The target is a GYD domain-containing protein from Archaea: MIFITLARFRTKPTREIVAKTQKLFEEAVKEGSKVLGVYWTLGRYDVVIVSECPDEKTHMKVALRFSDMVSTESLLAIPAEEAVKLIE

The starting design is a 70-residue minibinder: GETEEERIEAAVEASRKFTEEFLDELPDGDEVSWDDFAFFLFAMEQIMAKGIVGLSVAELRRRHRAAMAQ

Modelled complex:
């Protein structure tokens, strides 16, 4: 399943946030998630992360661990090629 | 060839080593500049998404600067 995470930092980054971010990437990958891309963005969000997770529970686990440092929104997505198949 | 588990373990180890060295290079104090954090996230993407595990902090900084110059 593809998830798009829209993140906005509550404060400036700290050494603690850096260390926790590495640990969250590590835990996500060990639980079967893949990082597909990481983007700095303009507008109301600071960072957009595109990931592929086995299920919504795996994604929620990672998102909840971020929630004390960042405000996040998650979008469930499918590739456009796959979405076209739903019309057929 | 390597198994998927071996590739994951290599990426995890590389991300840990990068993060330790990156934090050691930062100025004293708790805050991390947005420029430094952007570089950190670039490195995590290179290691975790693209599987690039053999580069030093200095080499990743050069890659980041080259990417920003485009």
């Amino acid at each position: 399943m593809i998830f798009i995470t829209l993140a906005r930092f509550r404060t400036k980054p700290t050494r603690e946030i850096v260390a926790k971010t590495q640990k969250l990437f590590e835990e996500a990958v060990k639980e079967g998630s893949k990082v597909l891309g990481v983007y700095w963005t303009l507008g109301r969000y600071d960072v957009v992360i595109v990931s592929e997770c086995p299920d919504e529970k795996t994604h929620m686990k990672v998102a909840l661990r971020f929630s004390d440092m960042v405000s996040t929104e998650s979008l469930l997505a499918i590739p456009a090629e796959e979405a076209v198949k739903l019309i057929e | 060839g390597e198994t998927e588990e071996e590739r994951i373990e290599a990426a995890v180890e590389a991300s840990r080593k990068f993060t330790e060295e990156f934090l050691d290079e930062l100025p004293d104090g708790d805050e991390v500049s947005w420029d430094d954090f952007a570089f950190f996230l670039f490195a995590m993407e290179q290691i975790m998404a693209k599987g690039i595990v053999g580069l030093s902090v200095a080499e990743l900084r050069r890659r980041h600067r080259a990417a920003m110059a485009q």

The binder's first helix lies along a target helix, meeting Val18, Gln22, Glu26, Val29 and Lys30. The binder's connecting loop uses its backbone to hydrogen-bond with target Pro13 and Arg15. Its second helix covers a largely hydrophobic patch that includes target Phe9, Phe25, Val38, Trp40 and Val47. All structures and binding outcomes here are computed, not measured.

The predicted effect of the first mutation, V32D, is neutral. In the binder's loop, Val32 touches target Pro13, Thr14, Arg15 and Val18 and shares a backbone hydrogen bond with Pro13. The charged aspartate holds none of these, and binder Gly29 and Asp30 also let go. The contacts do not explain why this costs so little. The starting design stays.

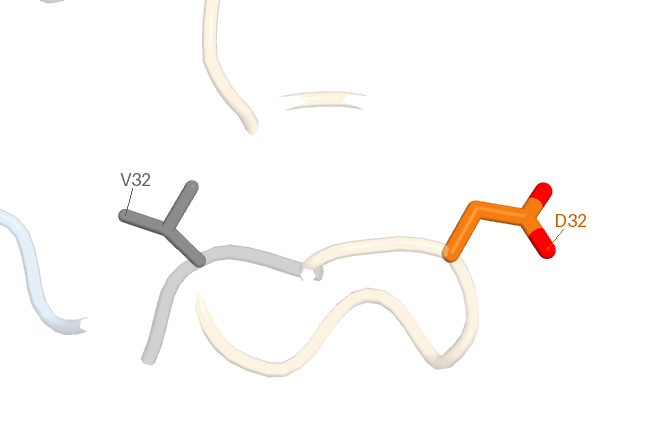
V32D, with the old binder laid onto the new pose, the old side chain gray and the new one orange; target residues, blue in other close-ups, are too distant to draw. Only one of the repeated predictions is pictured each time, with dashes for its possible hydrogen bonds; some don't hold up in repeat predictions, and the text doesn't count them.

I'd call I8L neutral for predicted binding. Either side chain reaches from the first helix to target Val29, as suits two hydrophobic residues of equal size. A new salt bridge between binder Glu4 and target Lys34 brings no evident benefit, and Ile8 stays.

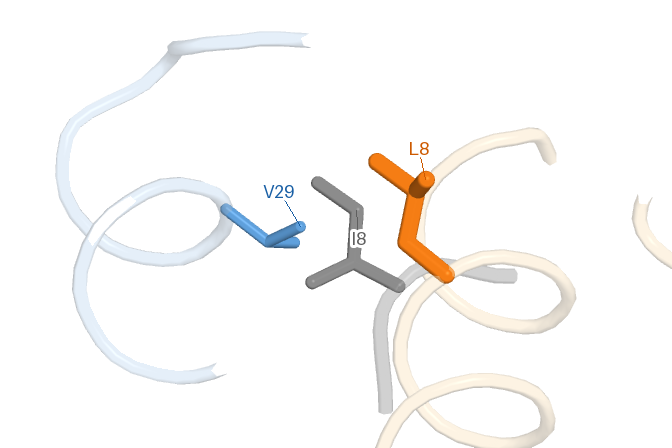
I8L beside target Val29.

The I8V variant is probably indistinguishable from the best design so far in modelled affinity. Valine is one carbon smaller but still reaches target Val29, suggesting that this contact needs no exact shape. It is not carried forward.

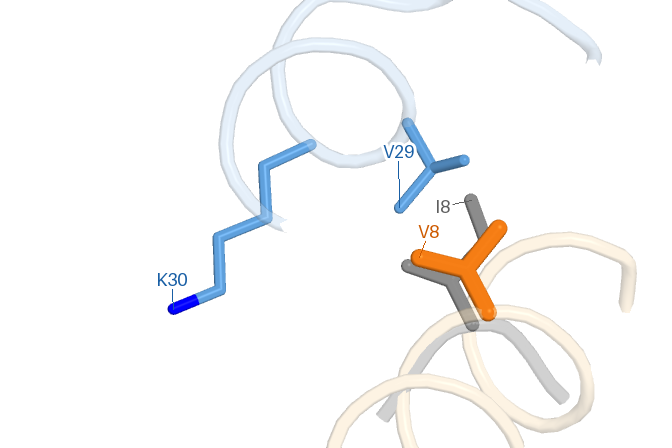
I8V with target Val29 and Lys30.

On a quick pass, F22L seems binding-neutral in the prediction. The first-helix phenylalanine rests against target Val18, while the shorter leucine finds no lasting partner. Other binder residues also cover Val18, which may make the ring dispensable. The design is left unchanged.

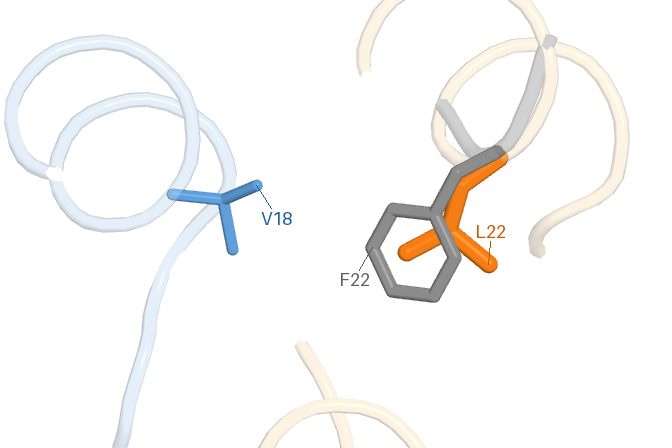
F22L near target Val18.

The computed effect of W34I is neutral. In the second helix, tryptophan spans target Phe9, Lys12, Pro13 and Trp40, whereas isoleucine keeps only the last two. A smaller hydrophobic side chain apparently suffices, but with nothing gained, Trp34 remains.

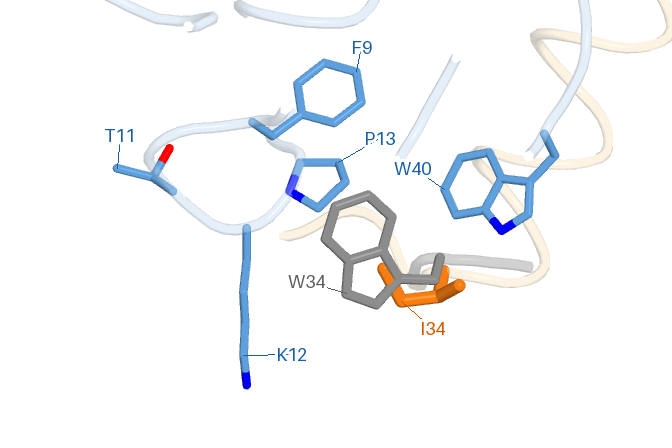
W34I among target Phe9, Lys12, Pro13 and Trp40.

I'd rate M44L neutral for expected binding. Leucine preserves this second-helix position's contacts with target Gln22 and Phe25 and adds Thr21. The two similarly sized, nonpolar side chains seem interchangeable here, and the binder keeps Met44.

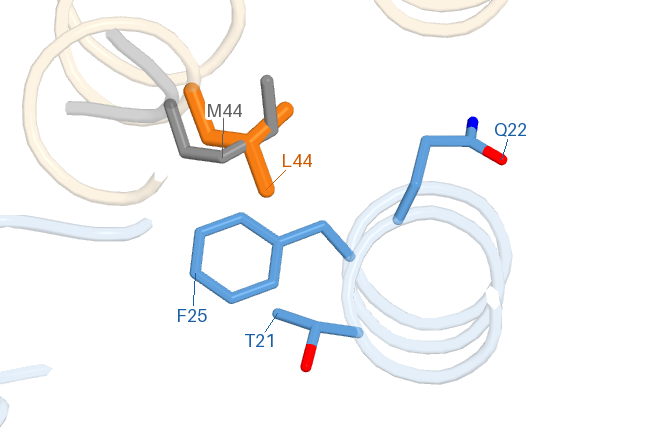
M44L with target Thr21, Gln22 and Phe25.

The L41F variant is probably tighter than the best design so far, according to the prediction. From the middle of the second helix, leucine touches target Val38, Trp40 and Val47. Phenylalanine keeps those and also reaches Phe9, Thr21 and Phe25, although binder Met44 loses target Gln22. The larger ring plausibly fills hydrophobic space between the target's strands and helix. L41F is carried forward.

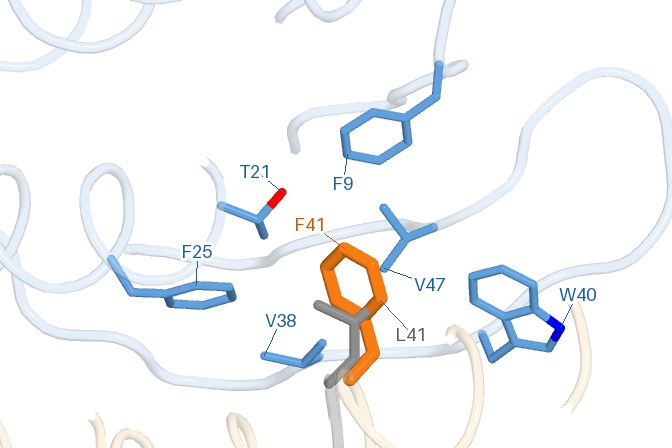
L41F among target Phe9, Thr21, Phe25, Val38, Trp40 and Val47.

At a glance, V12A seems to hurt predicted binding. On the first helix, valine lies against target Glu26 and Lys30, but alanine reaches only Glu26. Charged residues have nonpolar stems, and alanine may be too small to cover them. Binder Phe41 also loses target Phe9, and a new salt bridge from binder Glu9 to target Lys30 does not rescue the variant. Val12 stays.

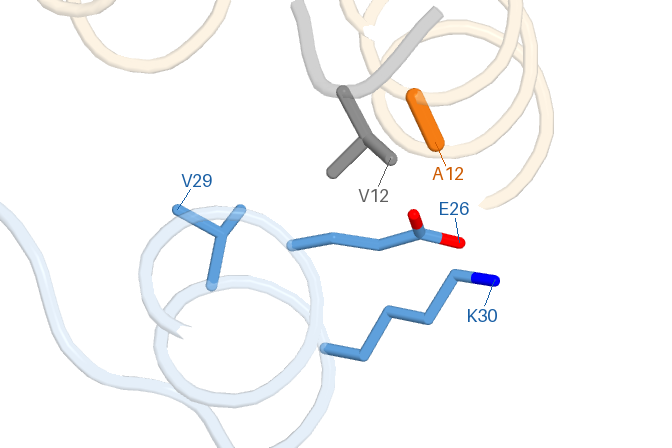
V12A facing target Glu26, Val29 and Lys30.

The modelled effect of R16K is neutral. The first-helix arginine forms a salt bridge with target Glu26, but also sits near the like charges of Lys23 and Lys30. Lysine only grazes target Gln22 and Glu26, so lost attraction and relieved repulsion may cancel. The binder retains Arg16.

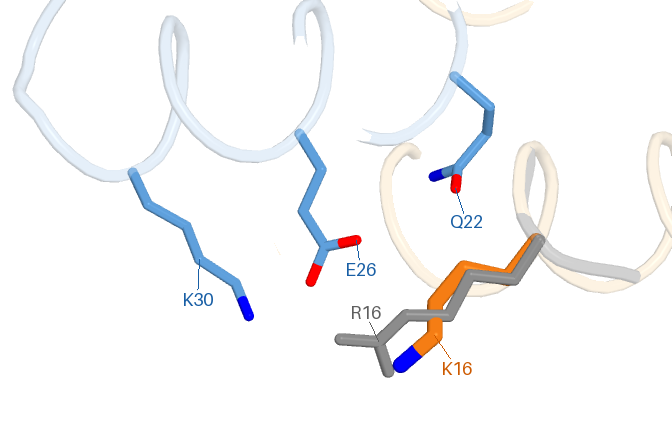
R16K with target Gln22, Glu26 and Lys30.

I'd call V12Y a loser for predicted binding, by a wide margin. Tyrosine keeps valine's contacts with target Glu26 and Lys30, adds Val29 and hydrogen-bonds to the Glu26 backbone. Meanwhile, binder Phe41 loses target Trp40. The bulky ring may disturb how the two helices sit; together with the alanine result, this suggests a narrow size preference. The mutation is dropped.

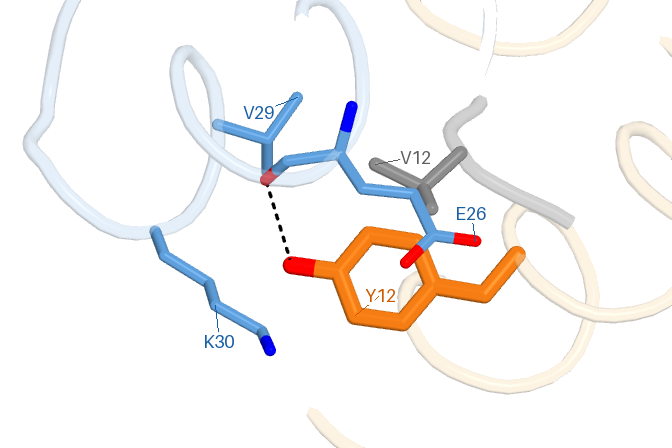
V12Y facing target Glu26, Val29 and Lys30.

The F40L variant is predicted to be far tighter than the best design so far. In the second helix, phenylalanine touches target Val18, Thr21 and Gln22, and leucine keeps just the first two. The contacts alone do not explain the gain. A smaller hydrophobic residue might fit more comfortably beside binder Phe41, though no variant tests it without that neighbour. F40L joins L41F in the design.

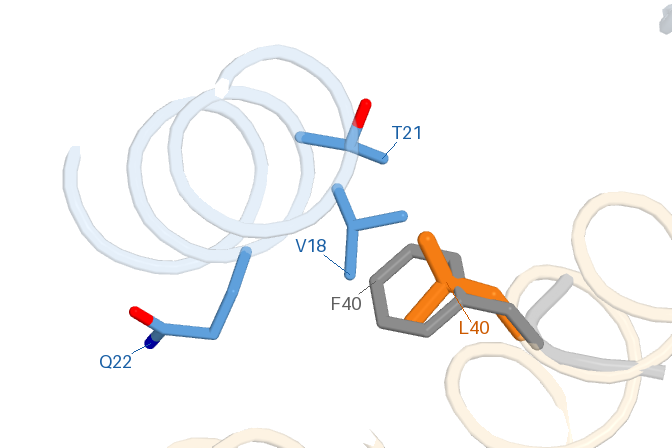
F40L with target Val18, Thr21 and Gln22.

The predicted effect of E45V is strongly detrimental. Both side chains touch target Val38 from the second helix, but contacts shift elsewhere: among other changes, binder Phe41 loses target Val47 and binder Met48 loses target Val35. Valine branches close to the backbone and suits helices less well than glutamate, which may unsettle this stretch. Glu45 stays.

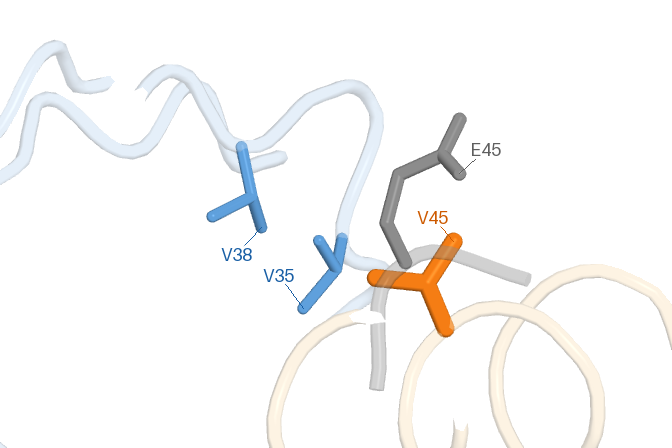
E45V beside target Val35 and Val38.

I'd judge F37Y a heavy loss for computed binding. The second-helix phenylalanine nestles among target Phe9, Pro13, Ile17, Val18 and Trp40. Tyrosine gains a hydrogen bond to target Thr21 but gives up Val18 and Trp40. Burying a hydroxyl in this nonpolar pocket probably costs more than the bond repays, and Phe37 is kept.

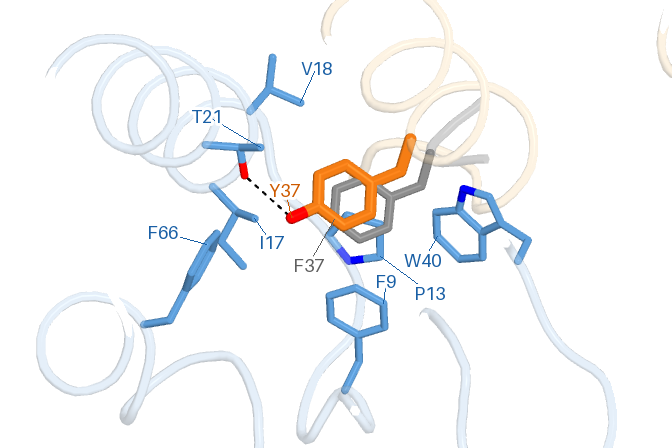
F37Y among target Phe9, Pro13, Ile17, Val18, Thr21 and Trp40.

On a quick pass, E31Q seems neutral for modelled binding. The loop glutamate only brushes target Pro13, and glutamine is similarly light on Lys12, Pro13 and Thr14. The charge appears to matter little at this fringe position, and the mutation is not adopted.

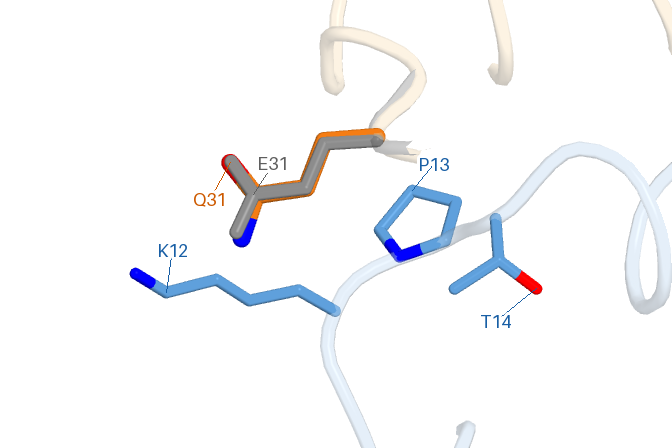
E31Q near target Lys12, Pro13 and Thr14.

The V32W variant is expected to be far looser than the best design so far. Tryptophan still touches target Pro13, Thr14, Arg15 and Val18, but the backbone hydrogen bond to Pro13 disappears, as do those from binder Pro27 and Gly29 to target Arg15. Aspartate also shed loop contacts, in the starting design, without a penalty, so crowding by the large ring is a likelier cause than lost bonds alone. Val32 stays.

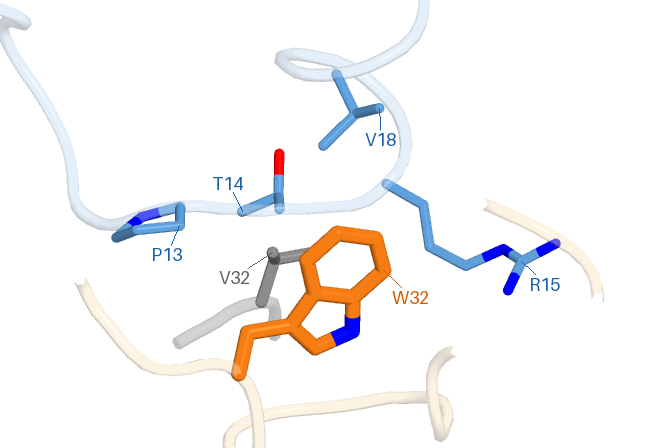
V32W with target Pro13, Thr14, Arg15 and Val18.

At a glance, D30Q seems to leave predicted binding unchanged. Glutamine loses aspartate's contact with target Thr14 but keeps the backbone hydrogen bond to Arg15, which either side chain can evidently support from this loop position. The binder keeps Asp30.

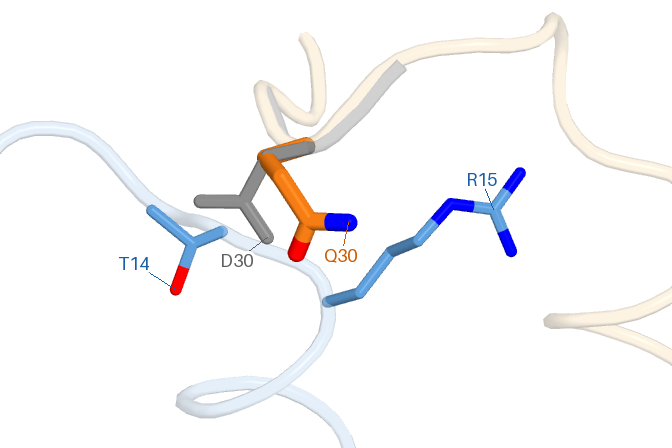
D30Q beside target Thr14 and Arg15.

The best design overall carries F40L and L41F. It has a confidently modelled interface and is predicted to bind far better than the start. Its sequence is: GETEEERIEAAVEASRKFTEEFLDELPDGDEVSWDDFAFLFFAMEQIMAKGIVGLSVAELRRRHRAAMAQ

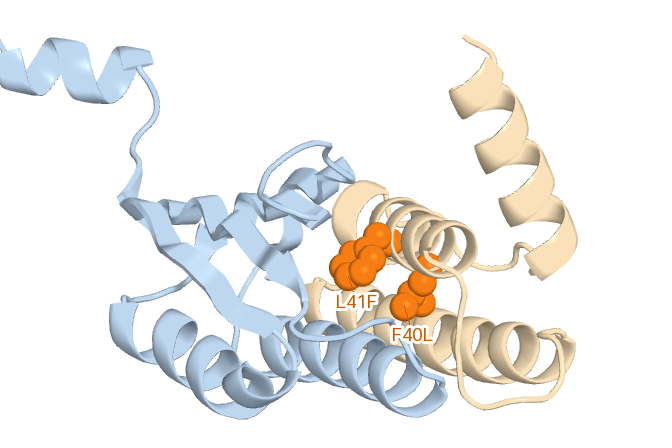
The final complex, with the target pale blue, the binder pale orange and the F40L and L41F side chains as orange spheres.

Against this target, the predictions favor a closely fitted hydrophobic face on the binder's second helix: phenylalanine at 37 for the nonpolar pocket, leucine at 40 against the target helix, and phenylalanine at 41 to span helix and strands. On the first helix, they prefer valine at 12 to either a smaller or a much larger residue. The loop grips target Pro13 and Arg15 largely through its backbone, though not all of those bonds appear necessary. Binder positions 8, 16, 22, 30, 31, 34 and 44 tolerate the substitutions tried without predicted gain.

The predictions argue against bulky aromatics at binder positions 12 and 32, an added hydroxyl at 37, and valine in place of glutamate at 45. They appear to reward fit over sheer contact: both tyrosine variants add a hydrogen bond and fare much worse, while F40L gives up a contact and fares much better.